Client: My target is a class I SAM-dependent methyltransferase from an unclassified Mumia, possibly just one domain of it: MDSHAWDSRYTEQPSPFGDAPNATIVQALGALTSGDALDLACGDGRHAAWLAGQGWQVDAVDFSPVAITAAQRRWGDVGGAVRWIVGDALAWEPGRRYDLVLIAYFQSEQLRTVLDQARTWLTPRGRLVYLGHARENLVYGVGGPRSAAVLPTVASLAGALDSLEVLDLRHVERVTPDGTAYDVLAVAREFPA

The starting design is an 88-residue minibinder: MTEEEKKEFEEKVEKIIEKTKELIEEVKDDVSESDLEKLTIVFEDFVKQFEDAKEHPNKNEFKALILEFLQSPAYKKLIRKYREKVKK

Folding the sequences together gives this model.
Amino acid sequence: MDSHAWDSRYTEQPSPFGDAPNATIVQALGALTSGDALDLACGDGRHAAWLAGQGWQVDAVDFSPVAITAAQRRWGDVGGAVRWIVGDALAWEPGRRYDLVLIAYFQSEQLRTVLDQARTWLTPRGRLVYLGHARENLVYGVGGPRSAAVLPTVASLAGALDSLEVLDLRHVERVTPDGTAYDVLAVAREFPA
Amino acid sequence: MTEEEKKEFEEKVEKIIEKTKELIEEVKDDVSESDLEKLTIVFEDFVKQFEDAKEHPNKNEFKALILEFLQSPAYKKLIRKYREKVKK
């Protein structure tokens, strides 16, 4: 979905994904000591807002100006803990490092490029967390993108994250009203010094 | 990744491909068209992913590719159908 199509969706339905953060994200991140976080391709901002509520200082980046405006309006009073940024994940660069880089449901043929860039933005204690539809969802699951080209596998993520210590890398089943969706979760960090 | 490690993984994948083809031939008339279609998609994707991965060999990627295929629901169903057939 390009930026124009994504912008139109948010204009017609300002909160297309609901209020609640993804349960897998909550489980994976809920016990981490807060610090500076990046929510890359943040969409409606639900994860950025949740992280702010957990004590994180969050940079939330999405290429859709409409999505960012909607997120600011919806989550506006998170106490200044979220900096909302219009930016393309493929081109945007922070001037800093993060204790958490979250990439959730980022649908791009260029995912490996984004992961390669994002891992350079971790602090020594930082974690990179990816969650998205697995390619296997095309065969076994419901919903999500219909193009294999934007869907990672456990294997492709293992390759993309080869320079990091992978703490968790697995399929995750997610129950939806239309049936079960198959996601893939990756959690990685810098190798200890 | 050493050339020896790469060769070992390539040999292992080739054996998996050969065996999978044999198993499919044994059970193709005993599975639904839907199950066969899913299996074919998963198997062809496994082969393509392996060929793509050889361009930049990575030990963790090769290990994950093999495990992911052998533990896939489609492959497990193939093995189950084969076991049922040989019992008869």
């Amino acid at each position: 979905m390009d930026s124009h199509a994504w912008d139109s969706r948010y204009t017609e339905q300002p909160s297309p994904f609901g209020d609640a953060p993804n349960a897998t994200i909550v489980q994976a991140l809920g016990a981490l000591t807060s610090g500076d976080a990046l929510d890359l391709a943040c969409g409606d901002g639900r994860h950025a807002a949740w992280l702010a509520g957990q004590g994180w200082q969050v940079d939330a980046v999405d290429f859709s100006p409409v999505a960012i405006t909607a997120a600011q309006r919806r989550w506006g009073d998170v106490g200044g803990a979220v900096r909302w940024i219009v930016g393309d994940a493929l081109a945007w660069e922070p001037g800093r490092r993060y204790d958490l880089v979250l990439i959730a449901y980022f649908q791009s043929e260029q995912l490996r490029t984004v992961l390669d860039q994002a891992r350079t933005w971790l602090t020594p204690r930082g974690r990179l967390v990816y969650l998205g539809h697995a390619r296997e969802n095309l065969v076994y699951g419901v919903g999500g993108p219909r193009s294999a080209a934007v869907l990672p596998t456990v294997a492709s993520l293992a390759g993309a994250l080869d320079s990091l210590e992978v703490l968790d890398l697995r399929h995750v089943e997610r129950v939806t009203p239309d049936g079960t969706a198959y996601d893939v979760l990756a959690v990685a960090r810098e190798f200890p010094a | 990744m050493t050339e020896e490690e790469k060769k070992e993984f390539e040999e292992k994948v080739e054996k998996i491909i050969e065996k999978t083809k044999e198993l499919i031939e044994e059970v193709k008339d005993d599975v639904s068209e839907s199950d066969l279609e899913k299996l074919t998609i998963v198997f062809e994707d496994f082969v393509k992913q392996f060929e793509d991965a050889k361009e930049h060999p990575n030990k963790n990627e090769f290990k994950a590719l093999i495990l992911e295929f052998l533990q896939s629901p489609a492959y497990k169903k193939l093995i189950r159908k084969y076991r049922e057939k040989v019992k008869k």

How does it sit?

Consultant: Every structure and binding change here is a computed prediction, not an observation. The binder's second and fourth helices meet target Val139 and Tyr140, while its third lies against the target helix bearing Val154, Ala155 and Gly159. Polar contacts reach target Arg112, Arg135, Thr153, Asp162 and His171. Each candidate is compared with the parent sequence, the best design so far.

Client: What happens with binder Glu61 to Asp plus Glu68 to Asp?

Consultant: The pair is predicted to be very harmful. In the parent, Glu61 forms a salt bridge with target Arg112, and Glu68 hydrogen-bonds to target His171 and the backbone of Val154 and Ala155. The candidate has no reliable placement. Aspartate keeps the charge but may fall short of these partners, though neither edit can be singled out yet.

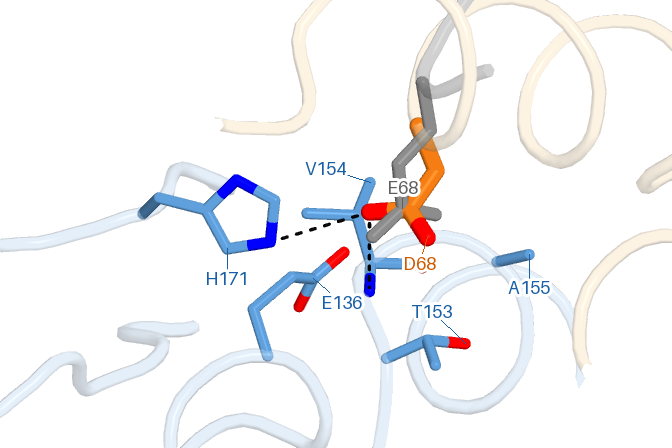
Binder Glu68 to Asp near target Val154, Ala155 and His171, with the old side chain gray, the new one orange and target residues blue. The close-ups each come from a single predicted structure, whose polar contacts are dashed; a bond that most other predictions lack is treated as absent in the text.

Client: And Lys38 to Gly?

Consultant: That is predicted to be severely harmful. Lys38, in the binder's second helix, rests against target Val139, and without it the binding mode is uncertain. Glycine removes the side chain and tends to loosen helices, so either effect could be responsible.

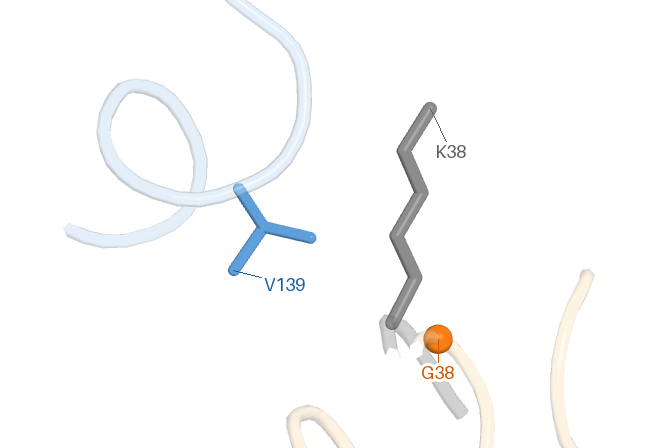
Binder Lys38 to Gly beside target Val139.

Client: What about Glu61 to Asp alone?

Consultant: Even alone, it is predicted to be very harmful. Besides pairing with target Arg112, this third-helix glutamate lies against target Ala155 and Gly159. Aspartate yields no dependable complex, suggesting that charge is not enough and that length or helix preference matters.

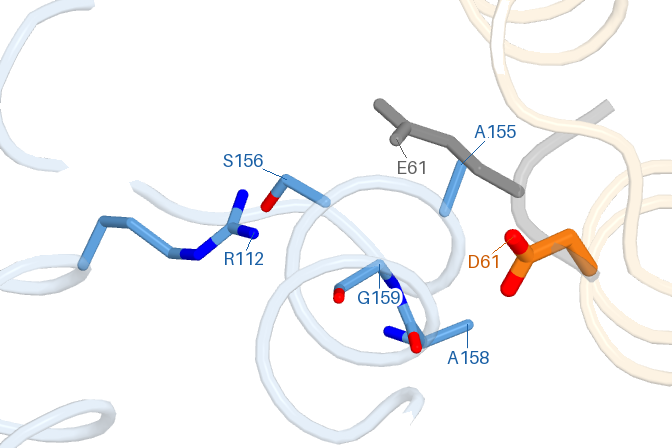
Binder Glu61 to Asp near target Arg112, Ala155 and Gly159.

Client: How does Ala64 to Asp fare?

Consultant: The prediction is strongly harmful. Ala64, also in the third helix, fits against target Val154 and Ala155, whereas the candidate finds no clear position. A larger, charged group probably suits that close, nonpolar spot poorly.

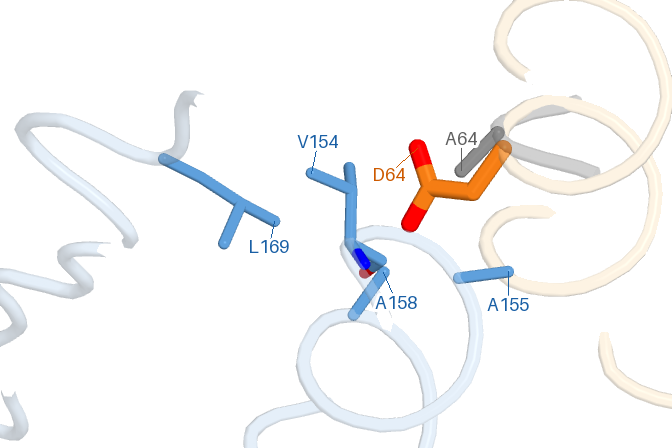
Binder Ala64 to Asp, overlaid on the parent's pose, near target Val154, Ala155 and Ala158.

Client: Suppose Asp45 goes to Thr and Pro73 to Ser?

Consultant: Together they are predicted to be very harmful. Asp45 in the second helix makes a salt bridge with target Arg135, and Pro73 in the fourth leans on target Tyr140. The edits remove a charge and a nonpolar ring, but with no trustworthy complex and neither edit isolated, the blame stays unassigned.

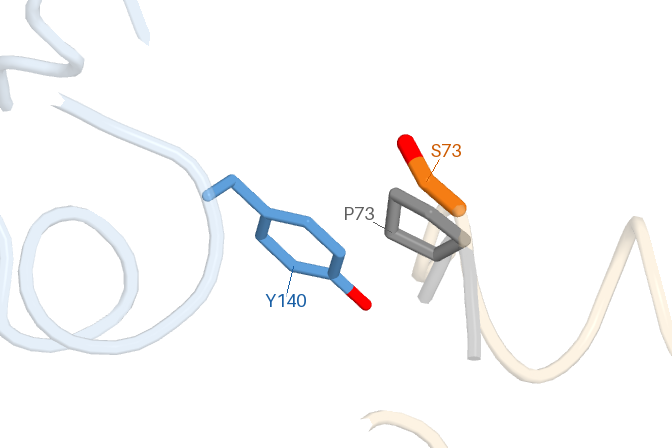
Binder Pro73 to Ser beside target Tyr140.

Client: What does Asn60 to Glu do?

Consultant: It is predicted to be harmless, leaving things about level. This third-helix position trades a hydrogen bond to target Asp162 for packing against that residue and target Ala158. The bond seems dispensable, but nothing is gained, so the parent stays.

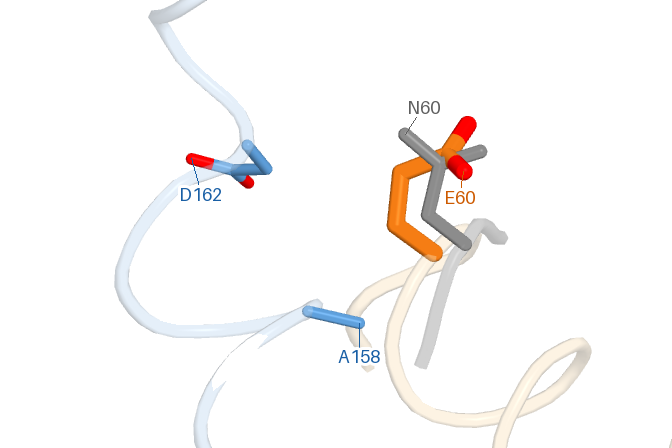
Binder Asn60 to Glu near target Ala158 and Asp162.

Client: And Val42 to Leu?

Consultant: This edit is predicted to be harmful. Val42, in the second helix, touches target Val139. Leucine reaches target Tyr140 as well, but binder Asn60 loses its hydrogen bond to target Asp162. The extra bulk may shift the binder, although the contacts do not settle the cause.

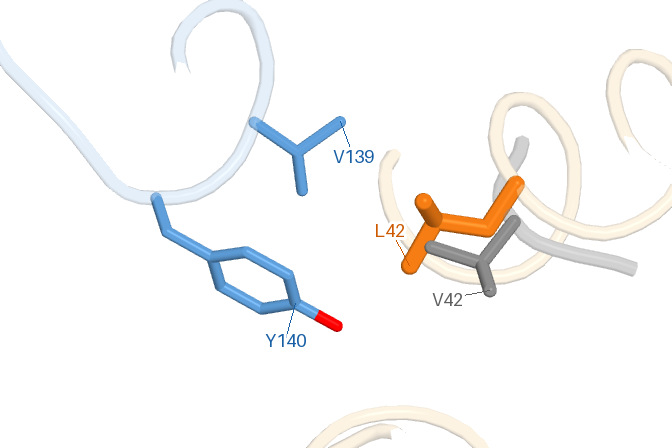
Binder Val42 to Leu near target Val139 and Tyr140.

Client: What about Val42 to Ile with Glu61 to Asp?

Consultant: That combination is predicted to be very harmful. No convincing arrangement remains to show the contacts with target Val139 or Arg112. Asp61 is damaging enough alone, so this says little about isoleucine.

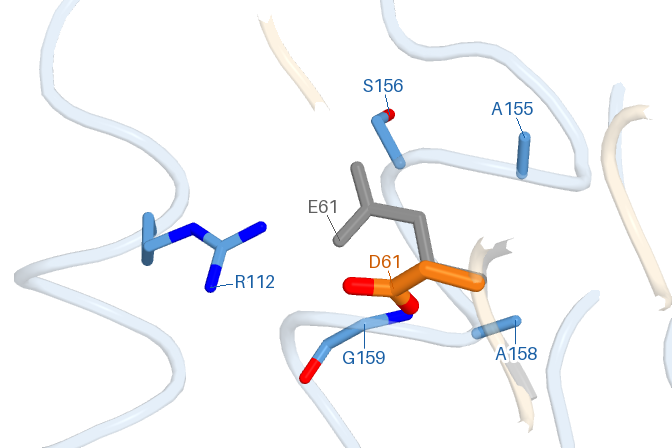
Binder Glu61 to Asp, overlaid on the parent's pose, near target Arg112, Ala155 and Gly159.

Client: How about Asn58 to Lys?

Consultant: It is predicted to be helpful, and this candidate becomes the parent sequence. In the loop before the third helix, asparagine hydrogen-bonds to target Asp162. Lysine gives up that bond but lies along both Gly159 and Asp162 of the target, while binder Gln49 gains packing against target Thr153. The longer chain, and perhaps its positive charge near the aspartate, seems to outweigh the like charge of nearby target Arg112.

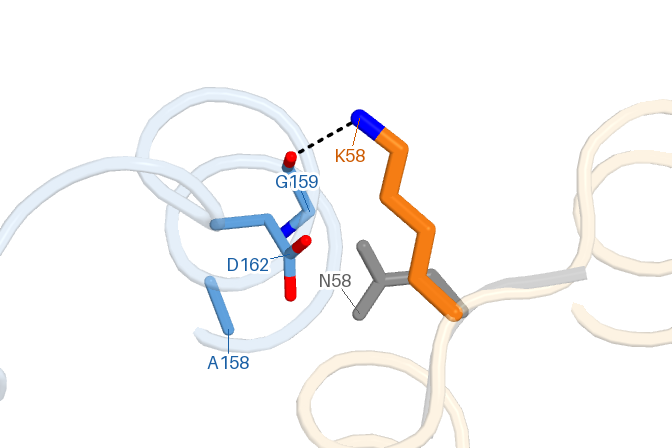
Binder Asn58 to Lys near target Ala158, Gly159 and Asp162.

Client: And Gln49 to His?

Consultant: The edit is predicted to be helpful and joins Lys58 in the parent. This second-helix glutamine touches and hydrogen-bonds to target Thr153. Histidine instead settles against target Ala155 and Ser156, while binder Glu61 loses contact with that alanine. A flat ring plausibly covers these small residues well.

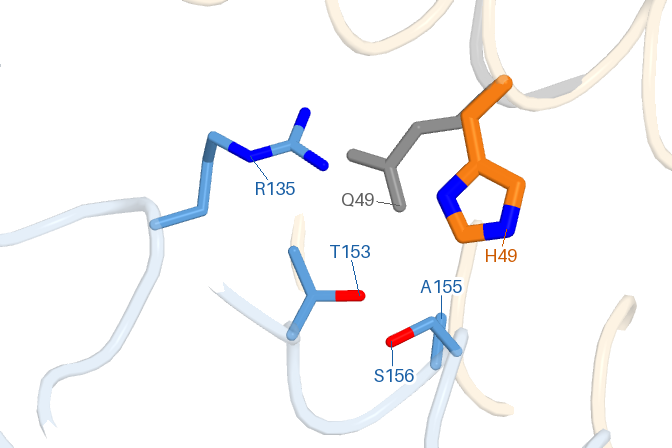
Binder Gln49 to His near target Thr153, Ala155 and Ser156.

Client: What if His49 then goes to Ser?

Consultant: That is predicted to be harmful, so histidine stays. Serine hydrogen-bonds to target Arg135 but leaves target Ala155 and Ser156. Binder Glu61 regains contact with that alanine, and binder Lys58 swaps a hydrogen bond to the target's Gly159 backbone for a salt bridge with its Asp162. Across all three residues tried at position 49, the ring's packing appears more valuable than a hydrogen bond.

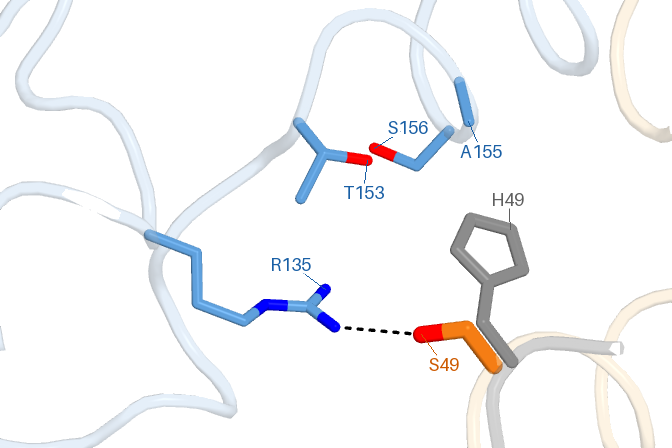
Binder His49 to Ser near target Arg135, Ala155 and Ser156.

Client: What about Val13 to Ile with Tyr75 to Ile?

Consultant: The pair is predicted to be helpful, and both edits carry forward. These positions, in the first and fourth helices, make no lasting target contact before or after, but binder Ala74 now packs against target Tyr140. The binder's own packing may be adjusting, though neither edit can take the credit alone.

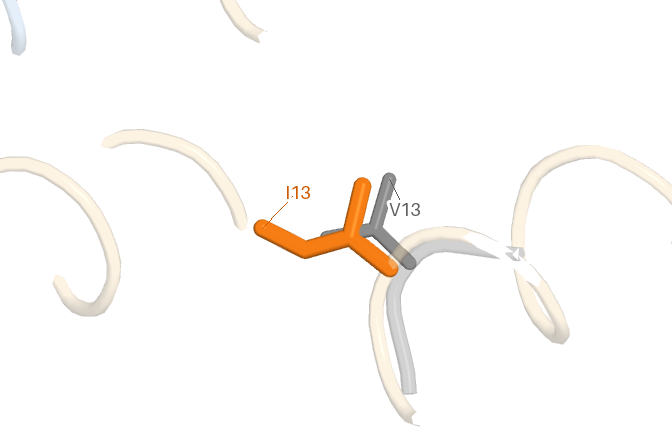
Binder Val13 to Ile, with no target residue close enough to draw.

Client: How does Glu68 to Gln come out?

Consultant: Harmful, by prediction. This third-helix glutamate touches target Thr153, Val154 and His171, and hydrogen-bonds to the histidine and the backbone of Val154 and Ala155. Glutamine keeps only its bond and packing with target Ala155. The two are similar in size, so the carboxylate, which accepts hydrogen bonds at both oxygens, probably matters.

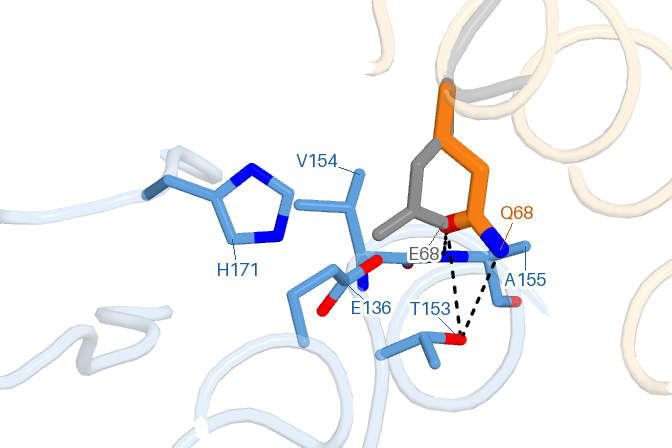
Binder Glu68 to Gln near target Thr153, Val154, Ala155 and His171.

Client: And Lys38 to Gly in the current parent?

Consultant: Again it is predicted to be severely harmful. The lysine now lies across target Val139 and Tyr140, and glycine leaves the docking unresolved. The accumulated edits apparently cannot replace its packing or helix support.

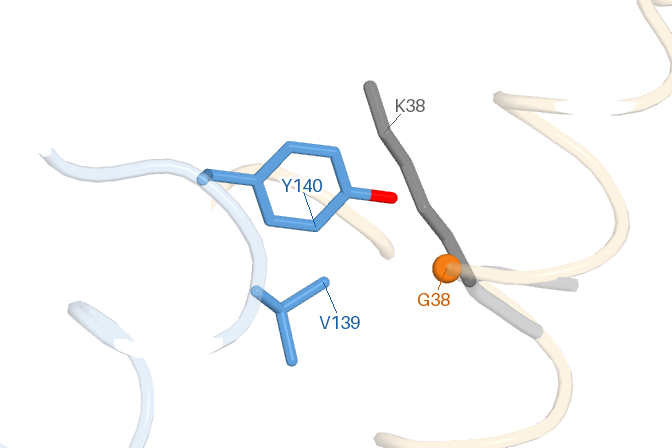
Binder Lys38 to Gly near target Val139 and Tyr140.

Client: What does Ala74 to Lys do?

Consultant: It is predicted to be very harmful. Ala74, in the fourth helix, nestles against target Tyr140 and hydrogen-bonds to it through its own backbone. With lysine, no credible complex emerges, perhaps because a long, charged chain crowds that close approach.

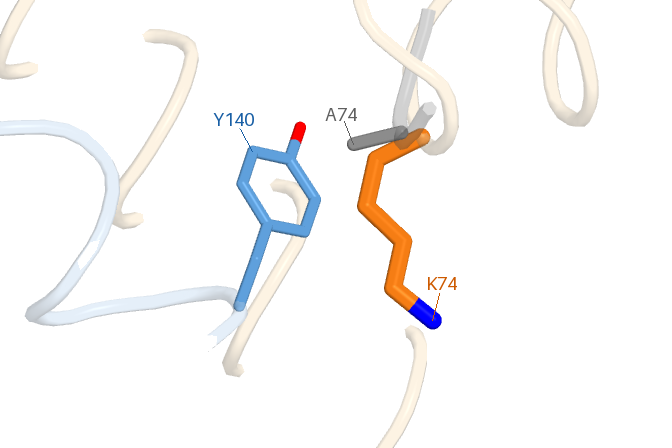
Binder Ala74 to Lys beside target Tyr140.

Client: Which design is best overall?

Consultant: The one carrying Val13 to Ile, Gln49 to His, Asn58 to Lys and Tyr75 to Ile. It has a confidently modelled interface and is predicted to bind far better than the start: MTEEEKKEFEEKIEKIIEKTKELIEEVKDDVSESDLEKLTIVFEDFVKHFEDAKEHPKKNEFKALILEFLQSPAIKKLIRKYREKVKK

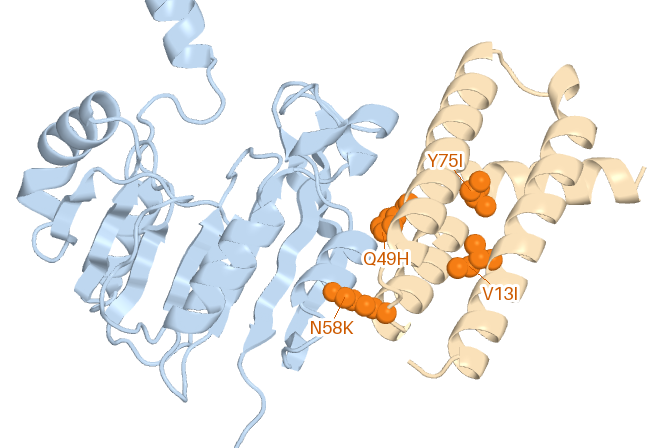
The final complex, with the target pale blue, the binder pale orange and side chains that differ from the start as orange spheres.

Client: So what does this target want from a binder?

Consultant: The predictions favor close packing on two patches. At target Val139 and Tyr140, they favor the binder's long Lys38, compact Val42 and small Ala74, with Pro73 alongside. Along the target stretch from Thr153 to Asp162, they favor a ring at binder position 49, lysine at 58, full-length glutamate at 61 and alanine at 64, beside Leu65. Binder Glu68 supplies the carboxylate for the target's backbone and His171. Isoleucines at binder positions 13 and 75 are favored as a pair, and position 60 has some latitude.

In the binder, the predictions argue against glycine at 38, leucine at 42, serine at 49, aspartate at 61, glutamine at 68, and larger, charged side chains in place of Ala64 or Ala74.